# Antibody variants against a Caldithrix HTH arsR-type domain-containing protein

The target is an HTH arsR-type domain-containing protein from unclassified Caldithrix.

Target sequence: MISDLHEFFKALGDFTRLRIINLLIHLPALNVNDLCAILNQPQSKISRHLNVLRNTKWVIFTRRDKWIYYKVNPEVNQLLLNVLKEIFQGHLQYESDLKNARSKYGNELMKKQIT

Starting Fv, with heavy (HC) and light (LC) chains each numbered sequentially: VH: QVQLTESGPGLVAPSQSLSITCTVSGFSLTYYDVHWVRQPPGKGLEWLVVIPWDDDKSYNSALKSRLSISKDNSKSQVFLKMNSLQTDDTAMYYCAREGNEFYWGQGTTLTVSS VL: DIELTQSPATLSVTPGDSVSLSCRASQSVDDFLHWYQQKSHESPRLLIKYATQLVSGIPSRFSGSGSGTDFTLSINSVETEDFGMYFCQQILSQELTFGGGTKLEIK

The two are predicted to dock like this:
């Protein structure tokens, strides 16, 4: 299903998109407001990067009430996701982002992990 | 490849219940949302219900009292039930997988007639 | 409910003509709008996703434009295979809604 490998991997060439991907690999789903708060970035920037990730098939979204939540596209190769997880480990910004996410949205995120 | 296939009774008498099954392949019901949509002959599409990946269902408010939906993730099946059928429930019934794109089944015709 | 109003209801054209179909939303849906083609006795076929993005395998004569409340599907040089119904669909709200459709028919 991911047929344009060039554009798919090109999406990784941005610091903000890598930070978003790292969060979504470890967490079940986040909306735009969550990402803005965790990453300390303006909504217009986050939305633009989410559109790139959506268009390159890195993420899909679902609706909950009136909110749109993004999650990693299940069609992304799991071995690749595991490699990215290992690569992000130990890098300060990515670890700080996960710490922020867990402390700020822990209860909400735990609710969405139950399926 | 993504496929959805609806199967149902075809013809049902008024006041009876509709039960139709959507059998899916090429994706998991634990990751994707499935919708039911109907189309009366010669008319537009009407959304009925969604059963999301996490089972937090949502219904067309006008039809909620007559609809129920469930799924069996291990069998890759989604089940729609509609009670108290009337002749204006005659339509093509589709299931569709939502993601970044919609994938539609071929549909199954329901005729409600005495 | 987010209502979608499509116009015109019917568009009669000769193959080779270029046409534009309108979809208007009762409130902003940002870019969460899809365009479909539906031929008799077939399920809907996705043409344009997210208002402007051509779906893989759809001919380049199809294009989409707009955001917010006003959306347009354009067909440059209509071919005989393009006749049928065209629907817009909003996917912003959980209660999905569809436009009433535009019938594209041979003049």
């Amino acid at each position: 299903m991911i047929s344009d490998l060039h554009e798919f991997f090109k999406a990784l060439g941005d610091f903000t998109r890598l930070r978003i991907i790292n969060l979504l690999i470890h967490l079940p789903a986040l909306n735009v407001n969550d990402l803005c708060a965790i990453l300390n970035q303006p909504q217009s920037k986050i939305s633009r990067h989410l559109n790139v990730l959506r268009n390159t098939k890195w993420v899909i979204f679902t609706r909950r009430d009136k909110w749109i939540y993004y999650k990693v596209n299940p069609e992304v190769n799991q071995l690749l996701l595991n490699v990215l997880k290992e690569i992000f480990q130990g890098h300060l910004q990515y670890e700080s982002d996960l710490k922020n996410a867990r402390s700020k949205y822990g209860n909400e995120l735990m609710k969405k992990q139950i399926t | 490849q993504v496929q959805l296939t609806e199967s149902g009774p075809g013809l049902v008498a008024p006041s009876q219940s509709l039960s139709i099954t959507c059998t899916v392949s090429g994706f998991s019901l634990t990751y994707y949302d499935v919708h039911w949509v109907r189309q009366p002959p010669g008319k537009g599409l009407e959304w009925l219900v969604v059963i999301p990946w996490d089972d937090d269902k949502s219904y067309n408010s006008a039809l909620k009292s007559r609809l129920s939906i469930s799924k069996d993730n291990s069998k890759s099946q989604v089940f729609l039930k509609m009670n108290s059928l009337q002749t204006d429930d005659t339509a093509m019934y589709y299931c569709a997988r939502e993601g970044n794109e919609f994938y539609w089944g071929q549909g199954t015709t329901l005729t409600v007639s005495s | 409910d987010i209502e979608l109003t499509q116009s015109p209801a019917t568009l009669s054209v000769t193959p080779g003509d270029s046409v534009s179909l309108s979809c208007r939303a009762s409130q902003s849906v940002d870019d969460f709008l899809h365009w479909y083609q539906q031929k008799s006795h077939e399920s809907p076929r996705l043409l344009i996703k997210y208002a402007t993005q051509l779906v893989s395998g759809i001919p380049s004569r199809f294009s989409g434009s707009g955001s917010g409340t006003d959306f347009t599907l354009s067909i440059n040089s209509v071919e005989t295979e393009d006749f049928g119904m065209y629907f817009c669909q909003q996917i912003l709200s959980q209660e999905l809604t569809f436009g009433g459709g535009t019938k594209l028919e041979i003049k």

Every structure and binding outcome here is a computed prediction, with nothing measured in an assay.

## 1. LC position 31, CDR-L1

The LC aspartate 31 to arginine variant is predicted to lose affinity. Neither it nor the starting design settles into a reliable pose, so we have no contacts to explain the effect of reversing this charge.

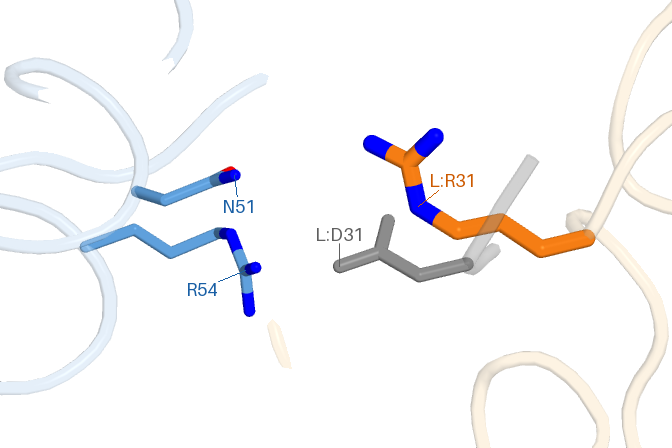
LC aspartate 31 to arginine with target Asn51 and Arg54, showing the old side chain in gray, the new one in orange and target residues in blue. The close-ups each come from a single predicted structure, whose polar contacts are dashed; some don't hold up in repeat predictions, and the text doesn't count them.

## 2. HC position 32, CDR-H1

If HC tyrosine 32 to threonine is introduced, the forecast is weaker binding. A broad aromatic ring gives way to a short, branched side chain, but with both poses uncertain, I cannot say what the ring was touching.

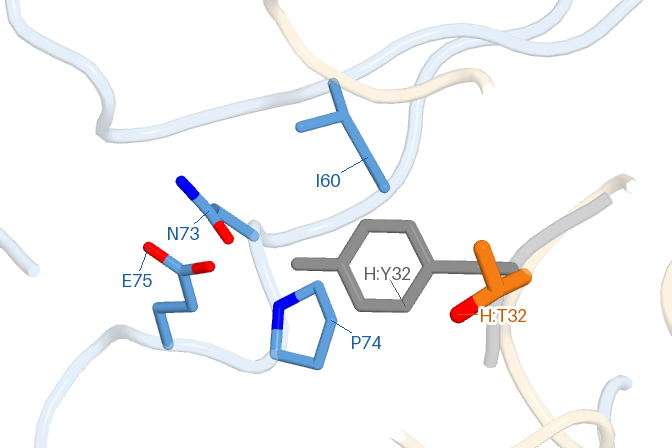
HC tyrosine 32 to threonine, with target Ile60, Asn73, Pro74 and Glu75.

## 3. HC position 97, CDR-H3

Once HC arginine 97 to glycine is introduced, the predicted interaction weakens. The swap removes a positive charge and may loosen the base of the loop. The placement remains too uncertain to tell which matters.

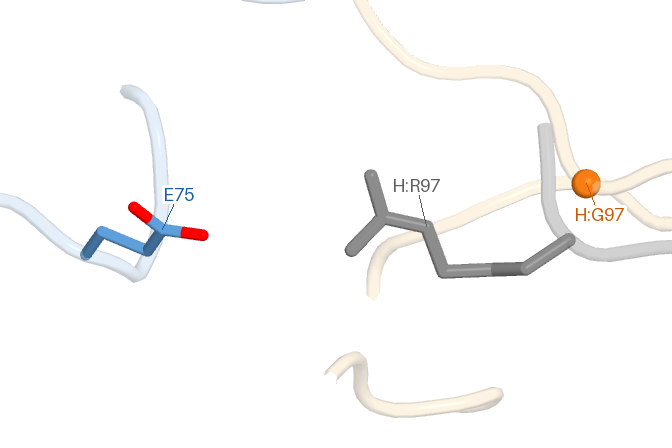
HC arginine 97 to glycine, with target Glu75.

## 4. HC position 98, CDR-H3

The HC glutamate 98 to lysine variant is expected to lose affinity. This charge reversal also yields no dependable pose to interpret, and the starting design remains the baseline.

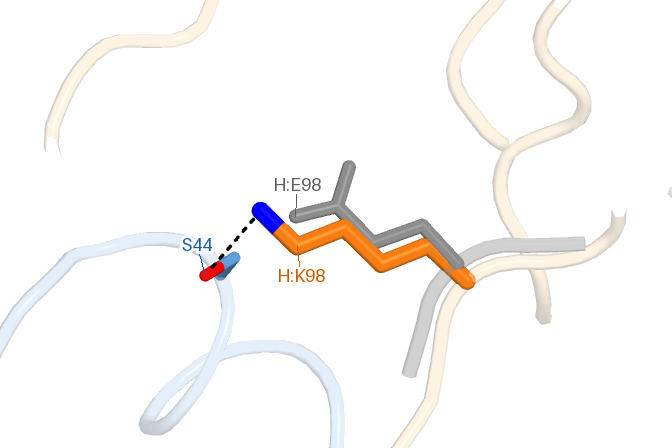
HC glutamate 98 to lysine with target Ser44, the earlier binder superimposed on the variant's pose.

## 5. LC position 94, CDR-L3

With LC glutamine 94 to serine, the computed verdict is a large improvement. A well-defined complex appears, in which LC Ser94 rests against target Lys66. That modest contact hardly explains so large a gain; perhaps the shorter side chain lets the loop sit closer to the target. This variant becomes the baseline.

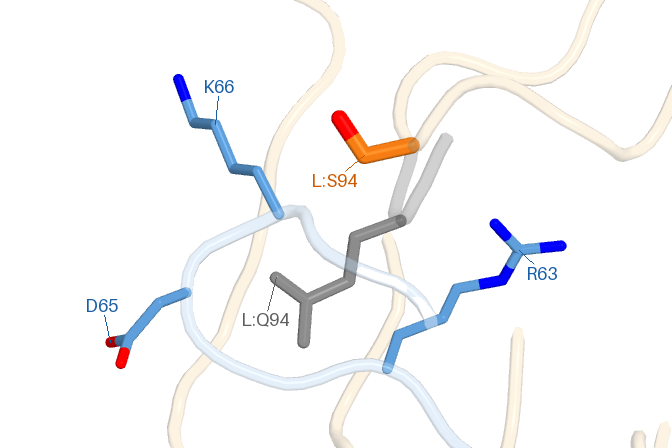
LC glutamine 94 to serine, with target Arg63, Asp65 and Lys66.

## 6. LC position 92, CDR-L3

Once LC leucine 92 to glutamate is in place, the modelled interaction weakens sharply. The leucine only grazes target Arg63 and Ile68, yet with glutamate the pose becomes unreliable. Such light contacts do not account for this, so the leucine may also help shape its own loop.

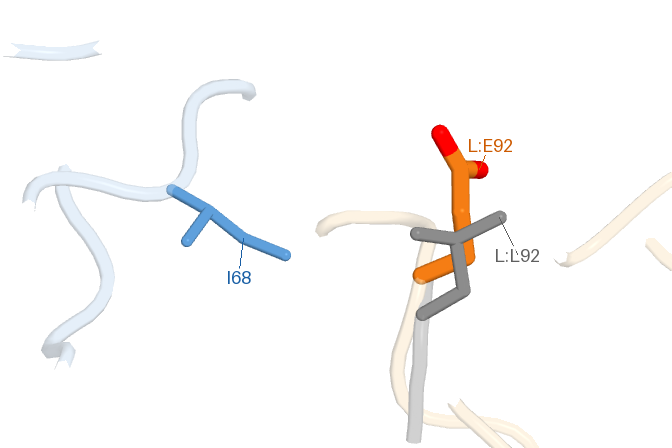
LC leucine 92 to glutamate, with target Ile68.

## 7. HC position 33, CDR-H1

The HC aspartate 33 to asparagine variant loses a great deal of predicted affinity. The aspartate packs against target Thr62 and hydrogen bonds to it and to the backbone of Arg63. With asparagine, no pose can be trusted. The residues are nearly the same size, which suggests that the site needs the carboxylate's charge or its ability to accept hydrogen bonds at both oxygens.

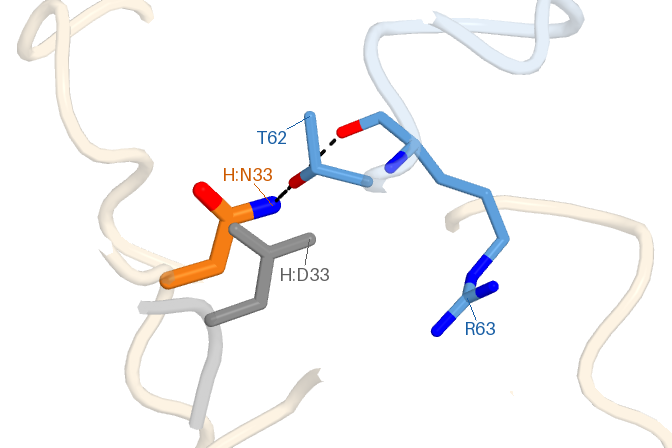
HC aspartate 33 to asparagine, with target Thr62 and Arg63.

## 8. HC position 100, CDR-H3

If HC asparagine 100 to glycine is introduced, binding is predicted to improve. The asparagine hydrogen bonds to the backbone of target Val59 and packs against Ile60, whereas glycine merely brushes Phe61.

The neighbouring loops shift in response. HC Tyr31 gains a hydrogen bond to the backbone of target Thr115, HC Tyr32 gains one to target Asn73, and HC Trp53 now lies against target Lys71. In exchange, HC Asp33 gives up its packing on target Thr62 and its bond to the Arg63 backbone, and HC Pro52 leaves that arginine. My reading is that glycine's small size or backbone freedom lets the heavy chain seat better. HC Gly100 joins LC Ser94 in the baseline.

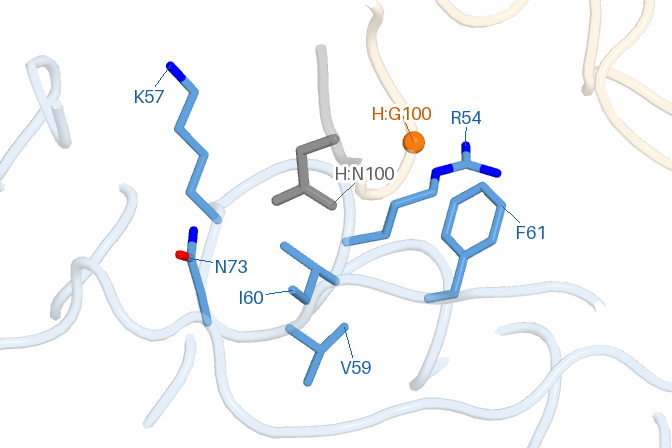
HC asparagine 100 to glycine, with target Arg54, Lys57, Val59, Ile60, Phe61 and Asn73.

## 9. LC position 31, CDR-L1

Once LC aspartate 31 to glycine is introduced, the predicted interaction weakens greatly. The aspartate forms a salt bridge with target Arg54, while glycine makes no lasting contact. HC Tyr31 also loses its bond to target Thr115. Taken with the earlier arginine variant, this suggests that a negative charge belongs opposite that helix arginine.

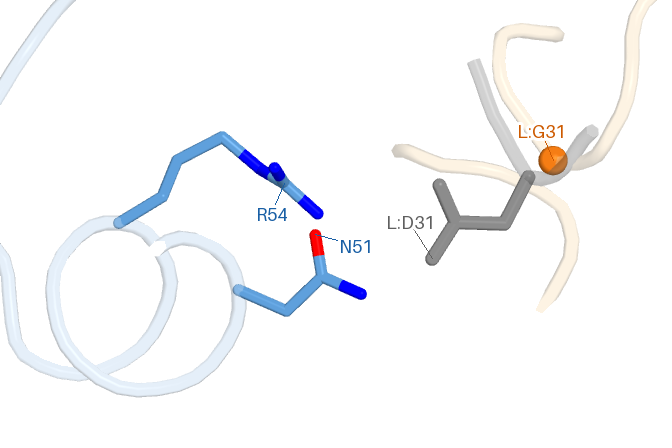
LC aspartate 31 to glycine, with target Asn51 and Arg54.

## 10. LC position 91, CDR-L3

The LC isoleucine 91 to glutamate variant is computed to lose much of its affinity. Both residues pack against target Phe61 and hydrogen bond to Arg63 through their own backbone. A carboxylate, however, is costly to strip of water and probably a poor partner for that ring.

The heavy chain shifts too. HC Asp33 regains its earlier contacts and HC Trp53 bonds to target Thr62, but the heavy-chain contacts gained with HC Gly100 disappear.

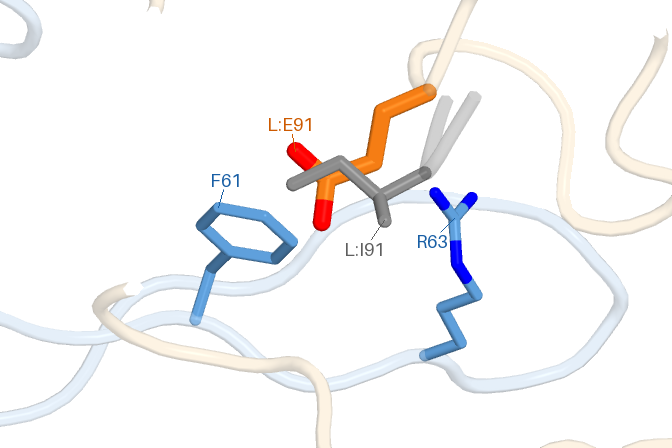
LC isoleucine 91 to glutamate, with target Phe61 and Arg63.

## 11. LC position 96, CDR-L3

With LC leucine 96 to lysine, the prediction is severe impairment. The leucine packs against target Arg63, and the lysine variant has no convincing pose. A nonpolar side chain can cushion an arginine's hydrocarbon stem, whereas lysine would presumably bring like charges together.

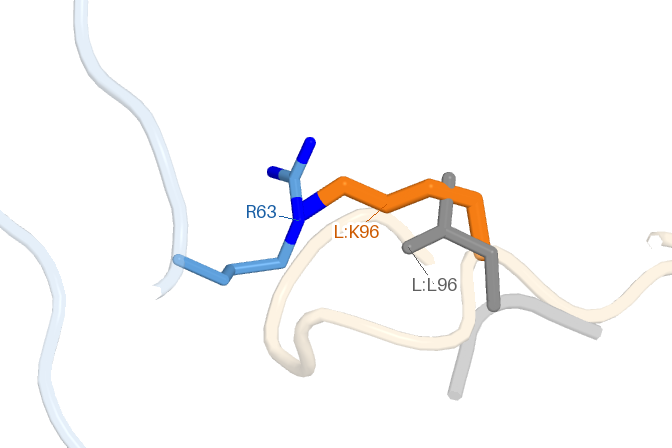
LC leucine 96 to lysine with target Arg63, the variant superimposed on the earlier design's pose.

## 12. HC position 99, CDR-H3

Once HC glycine 99 to arginine is introduced, the modelled interaction weakens. The glycine makes a main-chain hydrogen bond with the backbone of target Phe61, in a strand. Arginine loses this and only skims target Ile60, Asn73, Pro74 and Glu75. HC Tyr31 also drops its bonds to target Lys71 and Thr115, and HC Tyr32 comes off target Ile60. The bulky side chain likely prevents the close approach that backbone pairing requires.

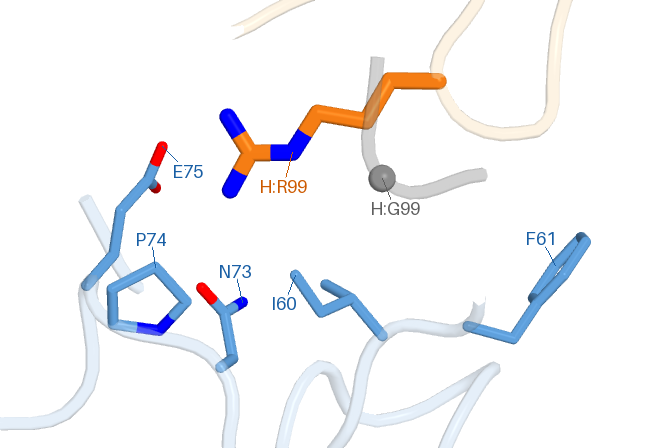
HC glycine 99 to arginine, with target Ile60, Phe61, Asn73, Pro74 and Glu75.

## 13. HC position 100, CDR-H3

The HC glycine 100 to proline variant suffers a large predicted loss of affinity. Proline packs against target Ile60 in place of glycine's light touch on Phe61, and the LC Ser93 backbone gains a bond to target Arg63. But HC Gly99 loses its pairing with target Phe61, HC Tyr32 its bond to target Asn73, and LC Leu96 its packing on target Arg63. Proline's ring restricts the backbone and probably distorts the loop.

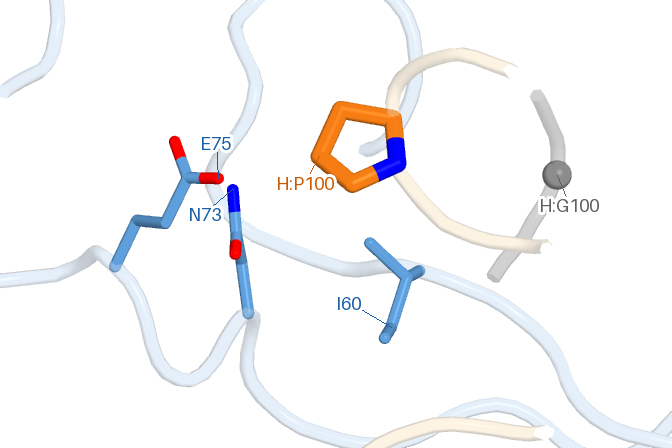
HC glycine 100 to proline with target Ile60, Asn73 and Glu75, the earlier binder superimposed on the variant's pose.

## 14. HC position 100, CDR-H3

If HC glycine 100 to alanine is introduced, binding is expected to suffer. Alanine grazes target Ile60 instead of Phe61. HC Asp33 and Trp53 add contacts around target Thr62, but the CDR-H1 bonds to target Asn73 and Thr115 break, as does the salt bridge from HC Asp56 to target Arg64. Asparagine, proline and alanine all trail glycine, suggesting that even a methyl group here compromises the fit.

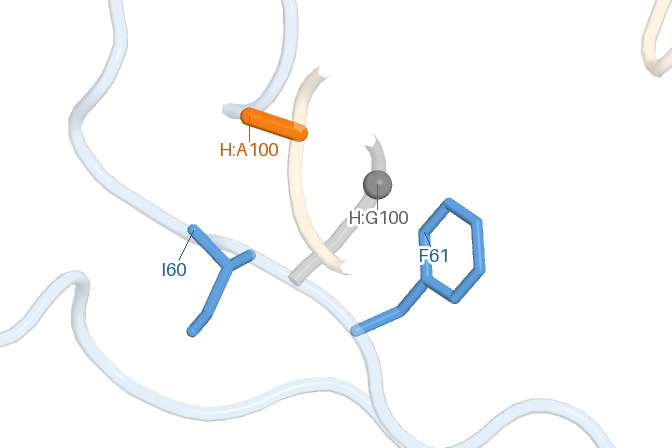
HC glycine 100 to alanine, with target Ile60 and Phe61.

## 15. LC position 91, CDR-L3

Once LC isoleucine 91 to glutamine is in place, the computed interaction weakens markedly. The packing on target Phe61 and the backbone bond to Arg63 again survive. However, the CDR-H1 bonds to target Asn73 and Thr115 go, along with the salt bridge from HC Arg97 to target Glu75. Since glutamine is neutral, charge alone cannot explain both swaps at this position. Isoleucine's nonpolar, branched shape is probably what counts.

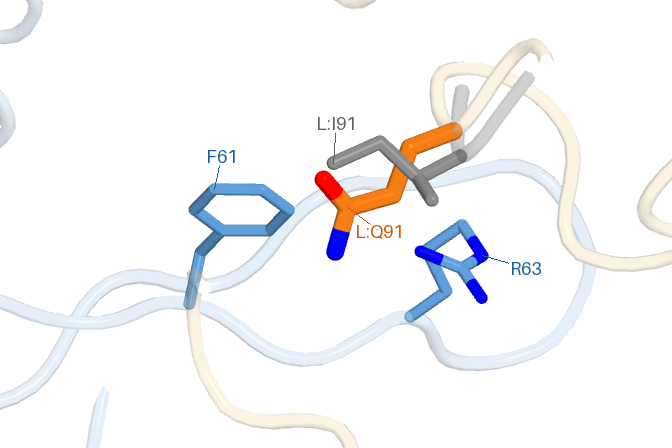
LC isoleucine 91 to glutamine, with target Phe61 and Arg63.

## 16. HC position 32, CDR-H1

The HC tyrosine 32 to histidine variant is predicted to lose affinity heavily. Tyrosine packs against target Ile60 and Pro74 and hydrogen bonds to Asn73, while histidine retains only Pro74. Next door, HC Tyr31 trades its bond to target Thr115 for packing on Lys71 and a bond to the Val72 backbone, and HC Trp53 comes off target Lys71. Histidine, like threonine before it, seems too short to span this patch.

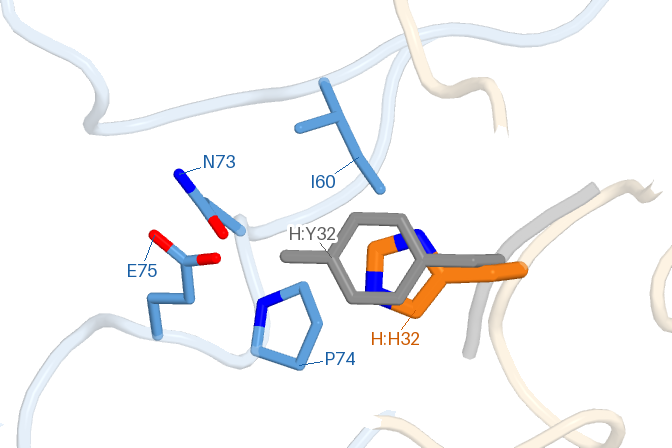
HC tyrosine 32 to histidine, with target Ile60, Asn73, Pro74 and Glu75.

## 17. LC position 93, CDR-L3

With LC serine 93 to aspartate, the predicted verdict is essentially no change. Either residue makes only glancing contact with target Arg63, and the new carboxylate forms no salt bridge. An unfavorable approach between HC Asp56 and target Asp65 disappears without evident benefit. The baseline keeps its serine.

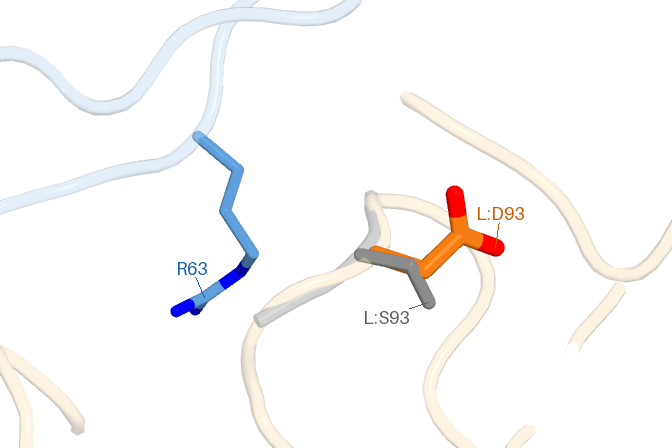
LC serine 93 to aspartate, with target Arg63.

## 18. HC position 31, CDR-H1

Once HC tyrosine 31 to serine is introduced, the predicted interaction strengthens. Serine keeps the backbone hydrogen bond to target Lys71 and the packing on Pro74. It gives up the tyrosine's packing on target Ile114 and Thr115 and its bond to the Thr115 backbone.

Those residues end the target chain and may be mobile, so holding them could cost more than it returns. The repulsion between HC Asp56 and target Asp65 also goes, although its removal did not help the previous variant. The contacts leave the cause uncertain, but the swap is carried forward.

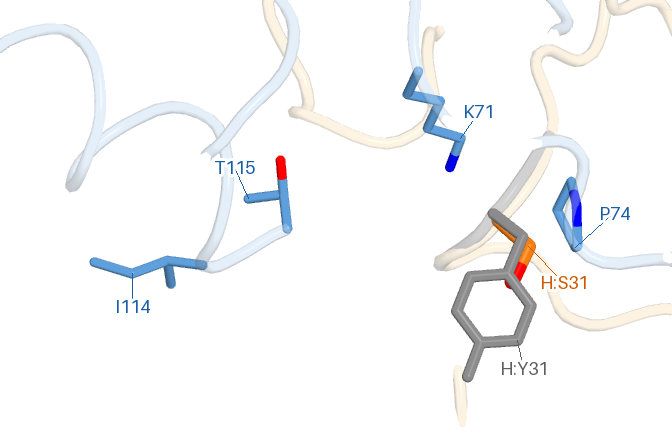
HC tyrosine 31 to serine, with target Lys71, Pro74, Ile114 and Thr115.

## The final design

The best design combines LC glutamine 94 to serine, HC asparagine 100 to glycine and HC tyrosine 31 to serine. It is predicted to bind far better than the start, with a well-defined interface.

Final sequences: VH: QVQLTESGPGLVAPSQSLSITCTVSGFSLTSYDVHWVRQPPGKGLEWLVVIPWDDDKSYNSALKSRLSISKDNSKSQVFLKMNSLQTDDTAMYYCAREGGEFYWGQGTTLTVSS VL: DIELTQSPATLSVTPGDSVSLSCRASQSVDDFLHWYQQKSHESPRLLIKYATQLVSGIPSRFSGSGSGTDFTLSINSVETEDFGMYFCQQILSSELTFGGGTKLEIK

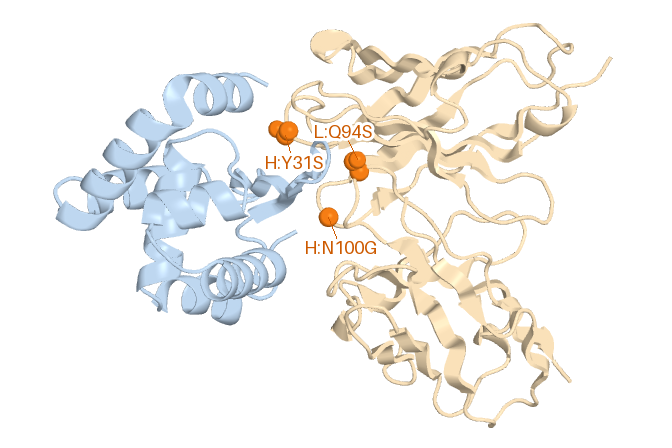
The whole final complex, with the target in pale blue, the binder in pale orange and side chains that differ from the start as orange spheres.

## What the target wants

The predictions favor a binder that lies close along the target strand from Ile60 to Arg64. Target Phe61 is central: LC Phe32, LC Tyr50, LC Ile91 and HC Trp53 pack against it, and HC Gly99 pairs with its backbone. The preferred side chains are nonpolar at LC 91, 92 and 96, aspartate at HC 33 for target Thr62, and tyrosine at HC 32 to reach target Ile60, Asn73 and Pro74.

Complementary charges surround this core. LC Asp31 meets target Arg54, HC Glu98 meets target Arg63, HC Asp54 and Asp56 meet target Arg64, and HC Arg97 meets target Glu75. The swaps at HC 97 and 98 agree with this picture, though they were tested only while the pose was uncertain. LC Lys49 remains near target Lys57, a possible repulsion that goes untested.

Elsewhere the predictions favor small residues: glycine at HC 99 and 100, and serine at HC 31 and LC 94. They argue against adding bulk or rigidity at those glycines, putting polar groups at LC 91, or removing paired charges. Extra contacts are a poor guide by themselves, since smaller side chains at HC 31 and 100 give some up and still improve predicted binding.